Researcher: The target is the PTS EIIA type-1 domain of the beta-glucoside-specific EIIBCA component from Halalkalibacterium halodurans.

Target sequence: DEAFSSGALGEGIAIEPSEGKLFSPVSGMVTALYPTHHALGITTDRGAELLIHIGLDTVQLDGKFFTAHTIQGAQVEKGDLLIEFDIKEIKAAGYAVTTPVIVTN

Starting antibody Fv, numbered sequentially along each chain: VH: QVQLVQSGAEVKKPGSSVKVSCKASGYTFSDDIIHWVRQAPGQGLEWMGEIFIIFGMEDYNQRFKGRVTITADESTSTAYMELSSLRSEDTAVYYCARQRFFGMGYLDIWGQGTLVTVSS VL: DIVMTQTPLSLSVTPGQPASISCRSSQSLRESDDRNLLHWYLQKPGQSPQLLIYEASNRFSGVPDRFSGSGSGTDFTLKISRVEAEDVGVYYCMQILKMPYTFGQGTKLEIK

Predicted starting complex, target first:
Amino acid sequence: DEAFSSGALGEGIAIEPSEGKLFSPVSGMVTALYPTHHALGITTDRGAELLIHIGLDTVQLDGKFFTAHTIQGAQVEKGDLLIEFDIKEIKAAGYAVTTPVIVTN
Amino acid sequence: QVQLVQSGAEVKKPGSSVKVSCKASGYTFSDDIIHWVRQAPGQGLEWMGEIFIIFGMEDYNQRFKGRVTITADESTSTAYMELSSLRSEDTAVYYCARQRFFGMGYLDIWGQGTLVTVSS
Amino acid sequence: DIVMTQTPLSLSVTPGQPASISCRSSQSLRESDDRNLLHWYLQKPGQSPQLLIYEASNRFSGVPDRFSGSGSGTDFTLKISRVEAEDVGVYYCMQILKMPYTFGQGTKLEIK
């Protein structure tokens, strides 16, 4: 159960995930994947660059509660599982799971 | 051309603060992560922290936590690093450097460096 | 913190001769996708650092092909096949696997 809302960022959407799974919203290539697995970028065939950041300030978790199911350089299809994350533990650690999705170009 | 231009050298007293600016030009500032790295005279490089510009999210080397604040102003394409409670061992050249989010995680553009001298 | 140890700390090379610089990390820098999260920088005298090699072995754009990087896990090597005068400076390895990101101590390359 994912909800979309227009966030303060103005050029994207914010998702409040109900299940700790991020599925690709587009087909394209994973052109950036953070080692902590909380953030990644996808470049579509038309050159659009999507930036997806799971949670707010979650880089501070240093990879805890995140598991990648993709790699940098991978070609992905819409609907492919990219990242699993533990909503309960992330919230227990004091972090929001609000997930901005931004088109950067 | 892509560049980062830093503010000029500063001389400070112990216990005071310094704020170094890092102005970006020639590219889209908000897409990137700006890192701060310092180098004491004759010494190696030390990572201080970073800011993920579009989200306003910062992370710091715990060595500096409580004394360093990294901010950015998207309207002026400028990142800032403020170091408080200065000590003589904080005398160093302070660099800002860019990491493209959609690149390979490396620092591809560096500012020219800002010498901060802390002396009594 | 991940400790990065470079050897040698200094070397003096006749122009045209090869040079080799070692960087060892206290923990494996290999990511789950087999990337090695280790970069090499050169700081020429009076200049800011500049990127040479990213992810252990990939030459950054504009870097001459006499520079090469190799290694995996905890042991990494930067090689210069034929040292030229413009290669003078201090070489640093940097890990980006875990915060705080850390650099090696630096290796000063001089021409003798």
């Amino acid at each position: 159960d994912e909800a979309f809302s227009s966030g303060a960022l103005g050029e994207g959407i914010a998702i409040e995930p109900s299940e700790g799974k991020l599925f690709s919203p587009v087909s394209g290539m994973v052109t950036a994947l953070y080692p902590t697995h909380h953030a990644l970028g996808i470049t579509t065939d038309r050159g659009a660059e999507l930036l997806i950041h799971i949670g707010l300030d979650t880089v501070q978790l240093d990879g805890k509660f995140f598991t990648a199911h993709t790699i940098q350089g991978a070609q992905v299809e819409k609907g492919d599982l990219l990242i699993e994350f533990d909503i309960k533990e992330i919230k227990a650690a004091g972090y929001a799971v609000t997930t901005p999705v931004i088109v950067t170009n | 051309q892509v560049q980062l231009v830093q503010s000029g050298a500063e001389v400070k007293k112990p216990g005071s603060s310094v704020k170094v600016s890092c102005k970006a030009s020639g590219y889209t500032f908000s897409d990137d992560i700006i890192h701060w790295v310092r180098q004491a005279p004759g010494q190696g490089l030390e990572w201080m922290g970073e800011i993920f510009i579009i989200f306003g999210m910062e992370d710091y080397n715990q060595r500096f936590k409580g004394r360093v604040t990294i901010t950015a102003d998207e309207s002026t394409s400028t990142a800032y690093m403020e170091l408080s409670s200065l000590r003589s061992e904080d005398t160093a050249v302070y660099y800002c450097a860019r990491q493209r989010f959609f690149g390979m995680g490396y620092l591809d553009i560096w500012g020219q460096g800002t010498l901060v001298t802390v002396s009594s | 913190d991940i400790v990065m140890t470079q050897t040698p700390l200094s070397l003096s090379v006749t122009p045209g001769q090869p040079a080799s610089i070692s960087c060892r990390s206290s923990q494996s820098l290999r990511e789950s996708d087999d990337r090695n999260l280790l970069h090499w920088y050169l700081q020429k005298p009076g200049q800011s650092p500049q990127l040479l090699i990213y992810e252990a072995s990939n030459r950054f754009s504009g870097v001459p092909d006499r520079f090469s990087g190799s290694g995996s896990g905890t042991d990494f090597t930067l090689k210069i096949s034929r040292v030229e005068a413009e290669d003078v400076g201090v070489y640093y390895c940097m890990q980006i696997l875990k915060m705080p990101y850390t650099f090696g101590q630096g290796t000063k390359l001089e021409i003798k």

Modeller: All structures and binding effects here are computed rather than measured, so they may be mistaken.

Researcher: What does the first step, heavy-chain F52L+M57E, do?

Modeller: Predicted binding is much stronger, and this becomes the reference for further mutations. Heavy-chain M57 rests against target H53 and L56, whereas glutamate hydrogen-bonds to target H38, H53 and the backbone of T58 and V59. That network plausibly outweighs the like charge of nearby target D57. Heavy-chain L52 gives up phenylalanine's packing against target L51 and H53, though the two mutations' effects aren't separated.

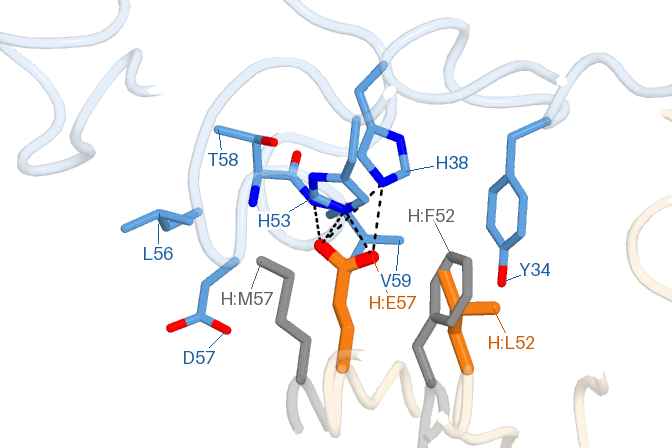
Heavy-chain F52L+M57E near target H38, H53, T58 and V59, with old side chains gray, new ones orange and target residues blue. Throughout, dashed lines are the polar contacts of just the one model drawn; the text goes by what most predictions agree on, which may be fewer bonds.

Researcher: What about light-chain E31Y+R35T?

Modeller: The pair is expected to hurt, so the reference stays. Light-chain Y31 only grazes the target, as glutamate does, while the short threonine loses arginine's contact with target Q72. Either mutation could be responsible.

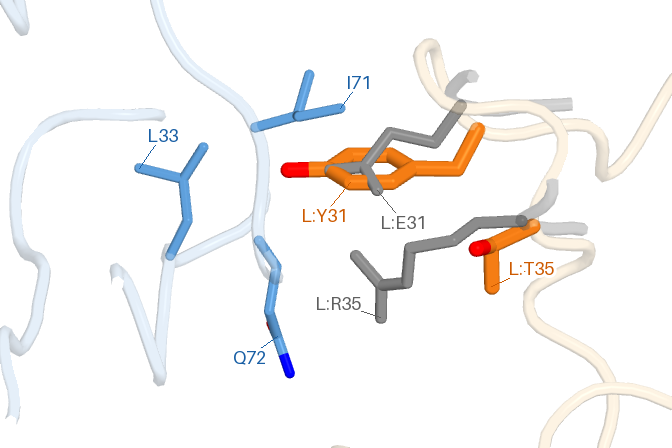
Light-chain E31Y+R35T beside target L33, I71 and Q72.

Researcher: And heavy-chain E50I + light-chain M99I?

Modeller: This is predicted to weaken binding and is set aside. Isoleucine cannot make the hydrogen bond from heavy-chain E50 to target Y34, and light-chain residue 99 shifts from target Y34 to D62. Trading an aromatic neighbour for a charged one may suit a nonpolar side chain poorly.

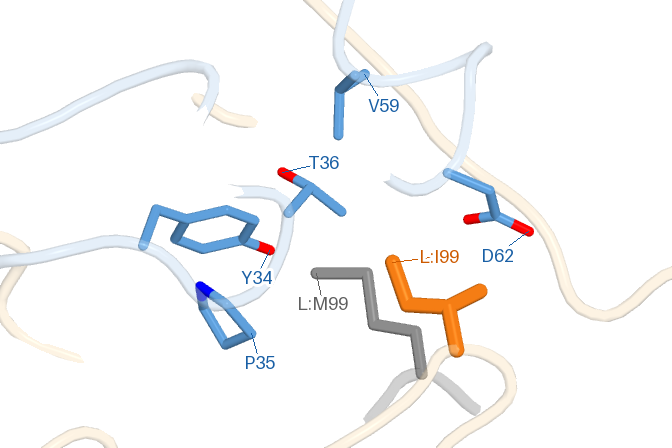
Light-chain M99I with target Y34 and D62.

Researcher: How does light-chain M99Y fare alone?

Modeller: It is predicted to be slightly helpful and joins the reference. Methionine touches target Y34, while tyrosine lies against target P35 and T36. Aromatic rings often sit well on proline, which may offset losses elsewhere, including the hydrogen bond between heavy-chain E50 and target Y34.

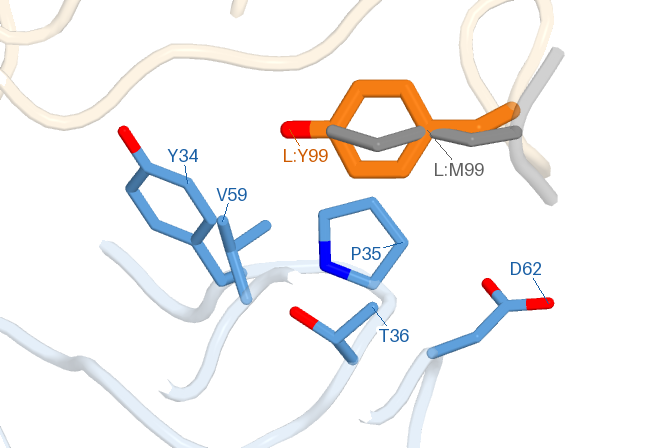
Light-chain M99Y beside target Y34, P35 and T36.

Researcher: What happens with heavy-chain M104A + light-chain Y99L?

Modeller: The pair is predicted to be harmless, but brings no gain and isn't kept. Heavy-chain residue 104 only brushes target Q72 as either methionine or alanine, so there seems little to lose. Light-chain L99 lets go of target T36 but still covers P35.

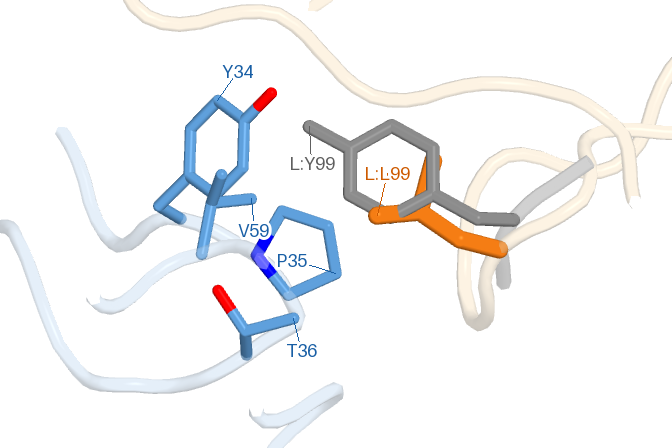
Light-chain Y99L near target P35 and T36.

Researcher: Next is heavy-chain L52F+F102V.

Modeller: That is expected to reduce affinity, and the reference stands. Heavy-chain F102 spreads across target G41, E49, L50, L51 and T104, a patch formed mostly by strands. Valine only skims target T31, A32 and E49, probably because it is too short to cover that surface. The restored heavy-chain F52 meets target Y34 and may also contribute to the result.

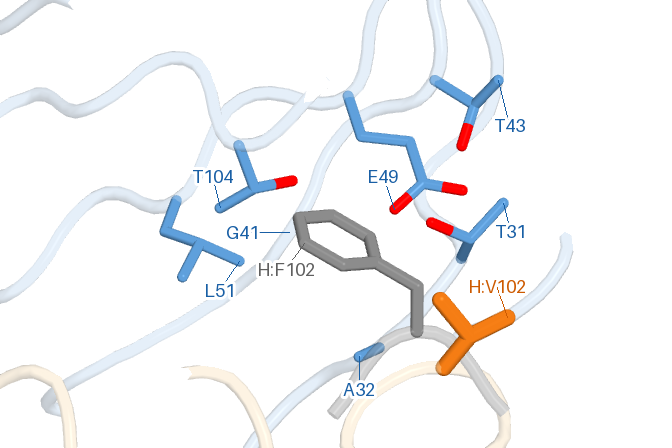
Heavy-chain F102V among target G41, E49, L51 and T104.

Researcher: What do you get for heavy-chain E50W+F101M?

Modeller: Predicted binding is weaker, so neither is kept. Heavy-chain F101 nestles among target A32, Y34, L40 and L51, and methionine leaves that largely hydrophobic site for target T104. Heavy-chain W50 gains contact with target Y34 and V59, but heavy-chain E57 loses its bond to the target T58 backbone. The vacated site is a plausible cost, although this step doesn't isolate it.

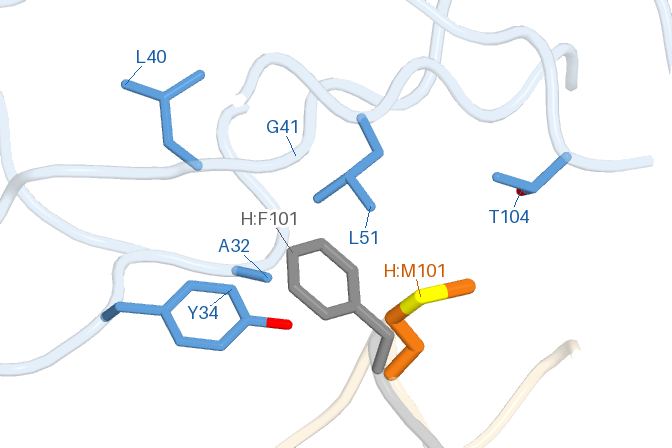
Heavy-chain F101M with target A32, Y34, L40, L51 and T104.

Researcher: And light-chain R30Q+R35F?

Modeller: Predicted binding is about the same, leaving the reference in place. Light-chain residue 30 has no lasting contact with the target in either form. At light-chain position 35, phenylalanine touches target G73 where arginine touches Q72, which suggests the positive charge is dispensable.

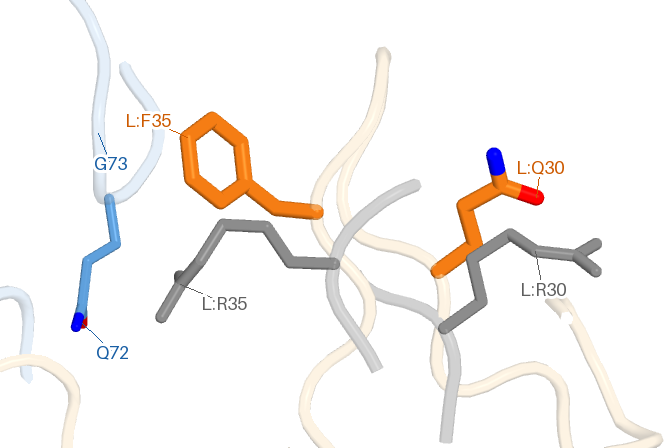
Light-chain R30Q+R35F with target Q72 and G73.

Researcher: What does heavy-chain F101W do?

Modeller: It is predicted to be very harmful and is dropped. Tryptophan still meets target A32, Y34 and L51 but loses L40, while light-chain E31 and R35 gain hydrogen bonds to the target Q72 backbone. Those contacts hardly explain so large a fall. My inference is that the site fits a phenyl ring closely and accommodates the larger indole badly.

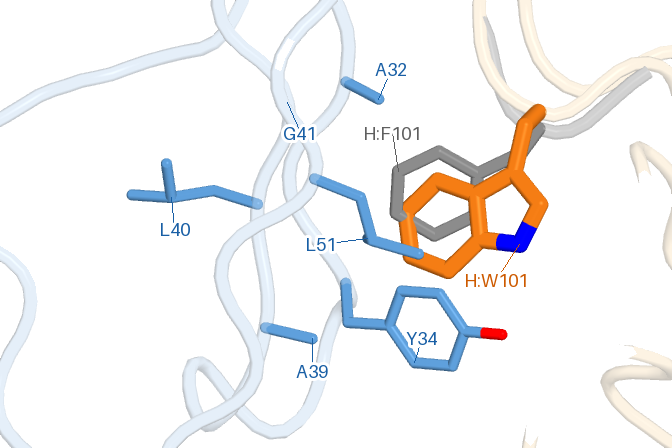
Heavy-chain F101W among target A32, Y34, L40 and L51.

Researcher: How about light-chain S32V+R35Y?

Modeller: Affinity is expected to stay roughly level, so the reference is unchanged. Valine sits more fully against target I71 than serine does, and tyrosine keeps arginine's contact with target Q72 while adding a hydrogen bond. Such a bond may gain little if it merely replaces one to water.

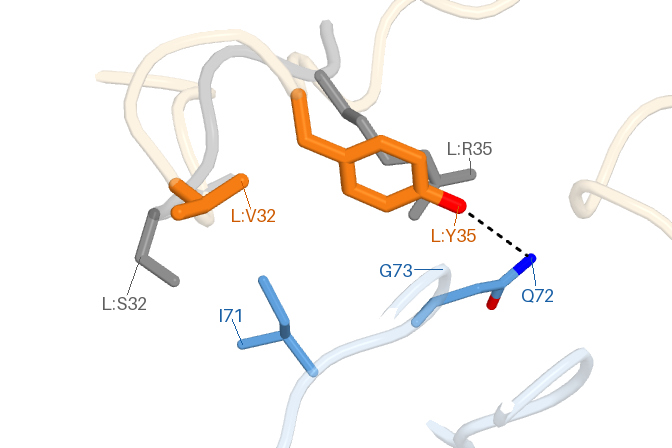
Light-chain S32V+R35Y beside target I71, Q72 and G73.

Researcher: And heavy-chain F102I+M104T?

Modeller: This step is expected to hurt and isn't carried forward. Isoleucine reaches target T31, G41 and E49 but lacks phenylalanine's contacts with L50, L51 and T104. Heavy-chain T104, like methionine, only grazes target Q72. The lost ring therefore seems the likelier cause, in line with the valine variant.

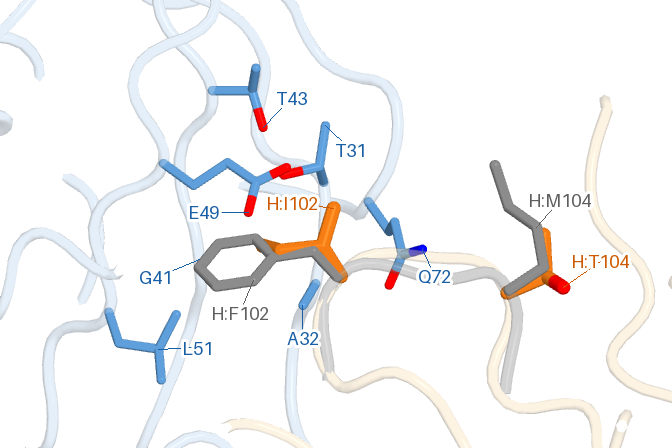
Heavy-chain F102I+M104T near target T31, G41, E49, L51 and Q72.

Researcher: What comes of heavy-chain F55M+E58T?

Modeller: The pair is expected to enhance affinity, and both enter the reference. Methionine keeps phenylalanine's contacts with target H53 and P100 while giving up L51 and I102. Heavy-chain residue 58 bonds to target Q60 through its own backbone either way. The contacts offer no clear explanation, but a slimmer side chain may fit more easily, or removing a negative charge may help against this acidic target.

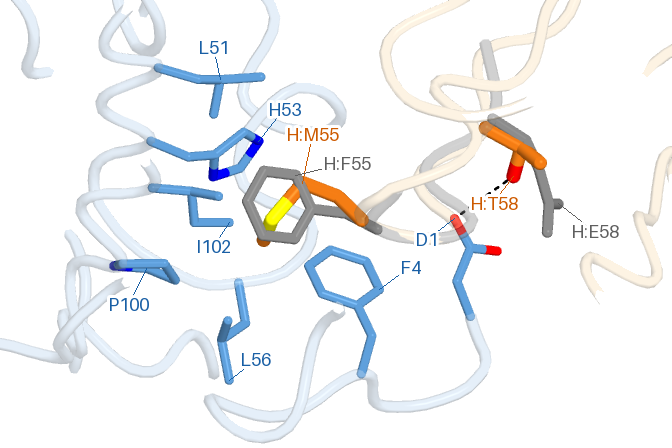
Heavy-chain F55M+E58T with target L51, H53, P100 and I102.

Researcher: And heavy-chain M55W+T58Y at those same positions?

Modeller: Predicted binding is far weaker, so methionine and threonine stay. Tryptophan adds contacts with target F4, L9, L51 and I102, and tyrosine preserves the backbone bond to target Q60. However, heavy-chain I54 loses target I102, and heavy-chain E57 loses its bond to the target T58 backbone. The extra bulk may push this heavy-chain loop out of position even as it touches more surface.

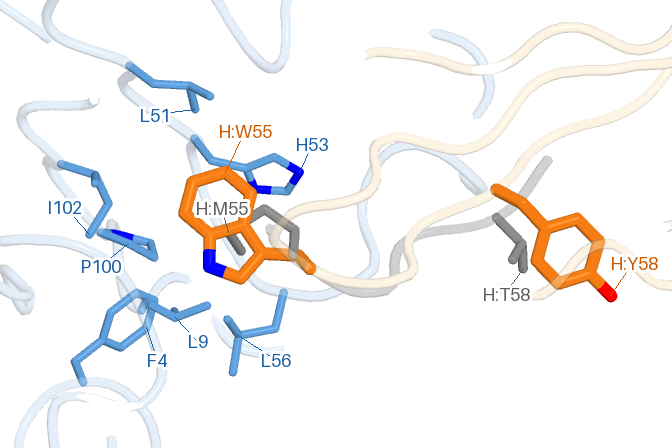
Heavy-chain M55W+T58Y with target F4, L9, H53, P100 and I102.

Researcher: What about light-chain R35I?

Modeller: It is predicted to be harmless, with no benefit to carry forward. Isoleucine has only a faint contact with target Q72, where arginine rests against it. That contact appears to matter little, so its loss alone probably doesn't explain the result for light-chain E31Y+R35T.

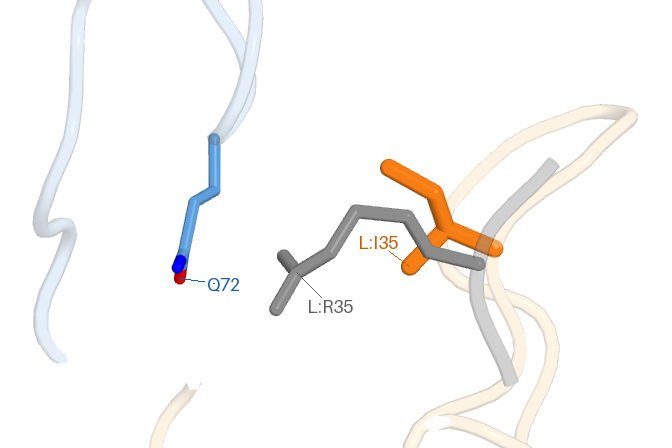
Light-chain R35I beside target Q72.

Researcher: How does heavy-chain L52I fare?

Modeller: It is predicted to weaken binding sharply, and the reference keeps leucine. Leucine lightly touches target Y34 and H53, while isoleucine presses more closely on Y34. Nearby, heavy-chain I54 loses target I102, and heavy-chain M55 moves from target P100 to L51. Isoleucine branches next to the backbone, which may reshape the loop although the side chain is no larger.

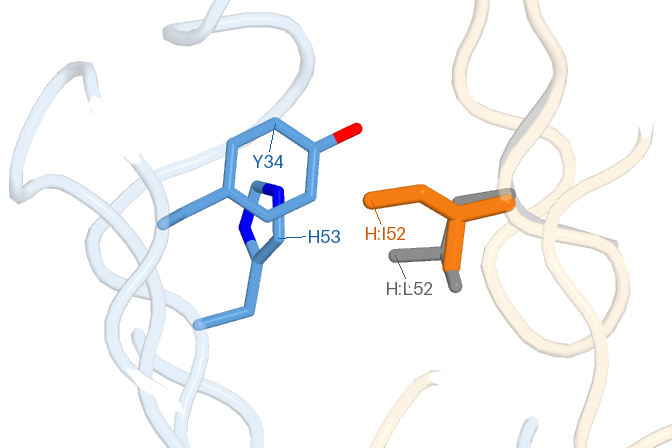
Heavy-chain L52I near target Y34 and H53.

Researcher: What is the effect of heavy-chain E57Q+F102R?

Modeller: It is expected to reduce affinity greatly, and neither mutation is kept. Glutamine still hydrogen-bonds to target H38 and H53 but loses glutamate's bonds to the backbone of T58 and V59. Arginine forms a salt bridge with target E49 and hydrogen bonds to T31, T104 and the L50 backbone, yet gives up phenylalanine's packing against G41 and L51. The new polar bonds may not repay the cost of stripping water from arginine, and either mutation could account for much of the loss.

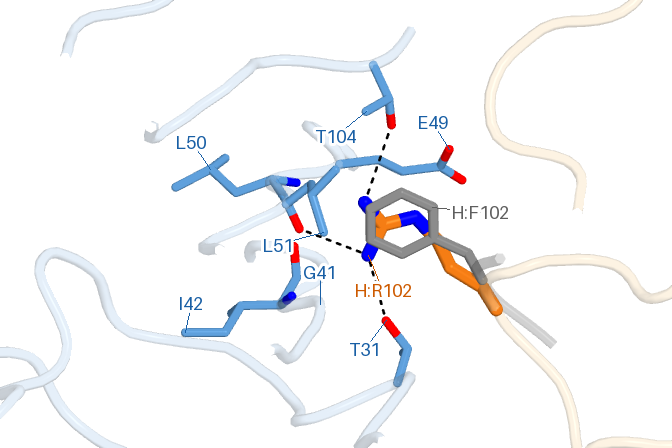
Heavy-chain F102R among target T31, E49, L50, L51 and T104.

Researcher: And heavy-chain M55L + light-chain Y101F?

Modeller: Predicted binding hardly changes, and the reference holds. Leucine meets target H53 and P100 as methionine does, and phenylalanine takes tyrosine's place against target P35. This suggests that neither the sulfur nor the hydroxyl is essential.

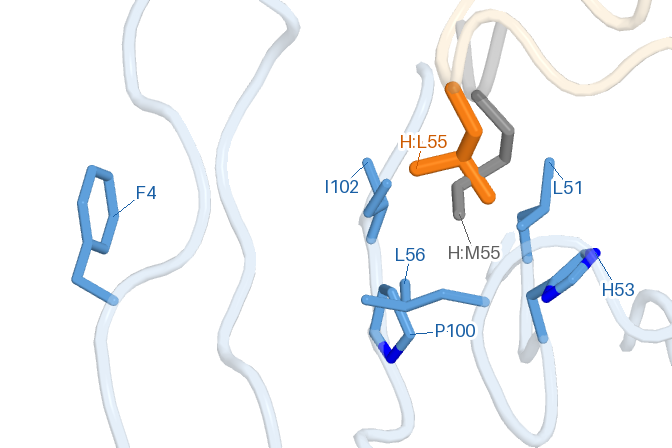
Heavy-chain M55L beside target H53 and P100.

Researcher: Which design ranks highest overall?

Modeller: The one with heavy-chain F52L+F55M+M57E+E58T and light-chain M99Y. Its predicted binding is much stronger than the starting design's, and its interface is modelled with confidence.

Its sequence: VH: QVQLVQSGAEVKKPGSSVKVSCKASGYTFSDDIIHWVRQAPGQGLEWMGEILIIMGETDYNQRFKGRVTITADESTSTAYMELSSLRSEDTAVYYCARQRFFGMGYLDIWGQGTLVTVSS VL: DIVMTQTPLSLSVTPGQPASISCRSSQSLRESDDRNLLHWYLQKPGQSPQLLIYEASNRFSGVPDRFSGSGSGTDFTLKISRVEAEDVGVYYCMQILKYPYTFGQGTKLEIK

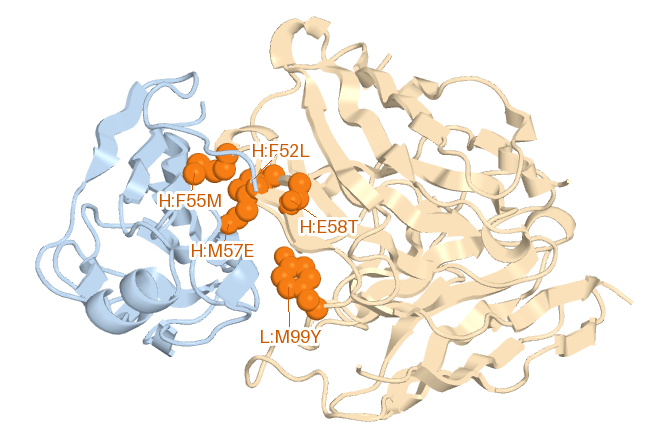
The whole final complex, with the target pale blue, the binder pale orange and side chains that differ from the start as orange spheres.

Researcher: So what does this target want from a binder?

Modeller: The predictions favor an interface carried mainly by the heavy chain's second and third binding loops. They prefer phenylalanine at heavy-chain 101, against target A32, Y34, L40 and L51, and at heavy-chain 102, across the patch around target G41 and L50. At heavy-chain 57 they favor glutamate, whose carboxylate can accept hydrogen bonds from target H38, H53 and the backbone of T58 and V59.

Around these, they favor leucine at heavy-chain 52 and a medium-sized nonpolar residue, methionine or leucine, at heavy-chain 55, together with threonine at heavy-chain 58. Light-chain 99 and 101 supply packing against target P35, with tyrosine or leucine accepted at the former and tyrosine or phenylalanine at the latter. Light-chain 35 tolerates several side chains.

The clearest things to avoid, each predicted to be very harmful alone, are tryptophan at heavy-chain 101 and isoleucine at heavy-chain 52. The paired steps also argue, less directly, against large aromatics at heavy-chain 55 and 58, hydrophobic replacements for heavy-chain E50, and giving up either the heavy-chain E57 carboxylate or the heavy-chain F102 ring.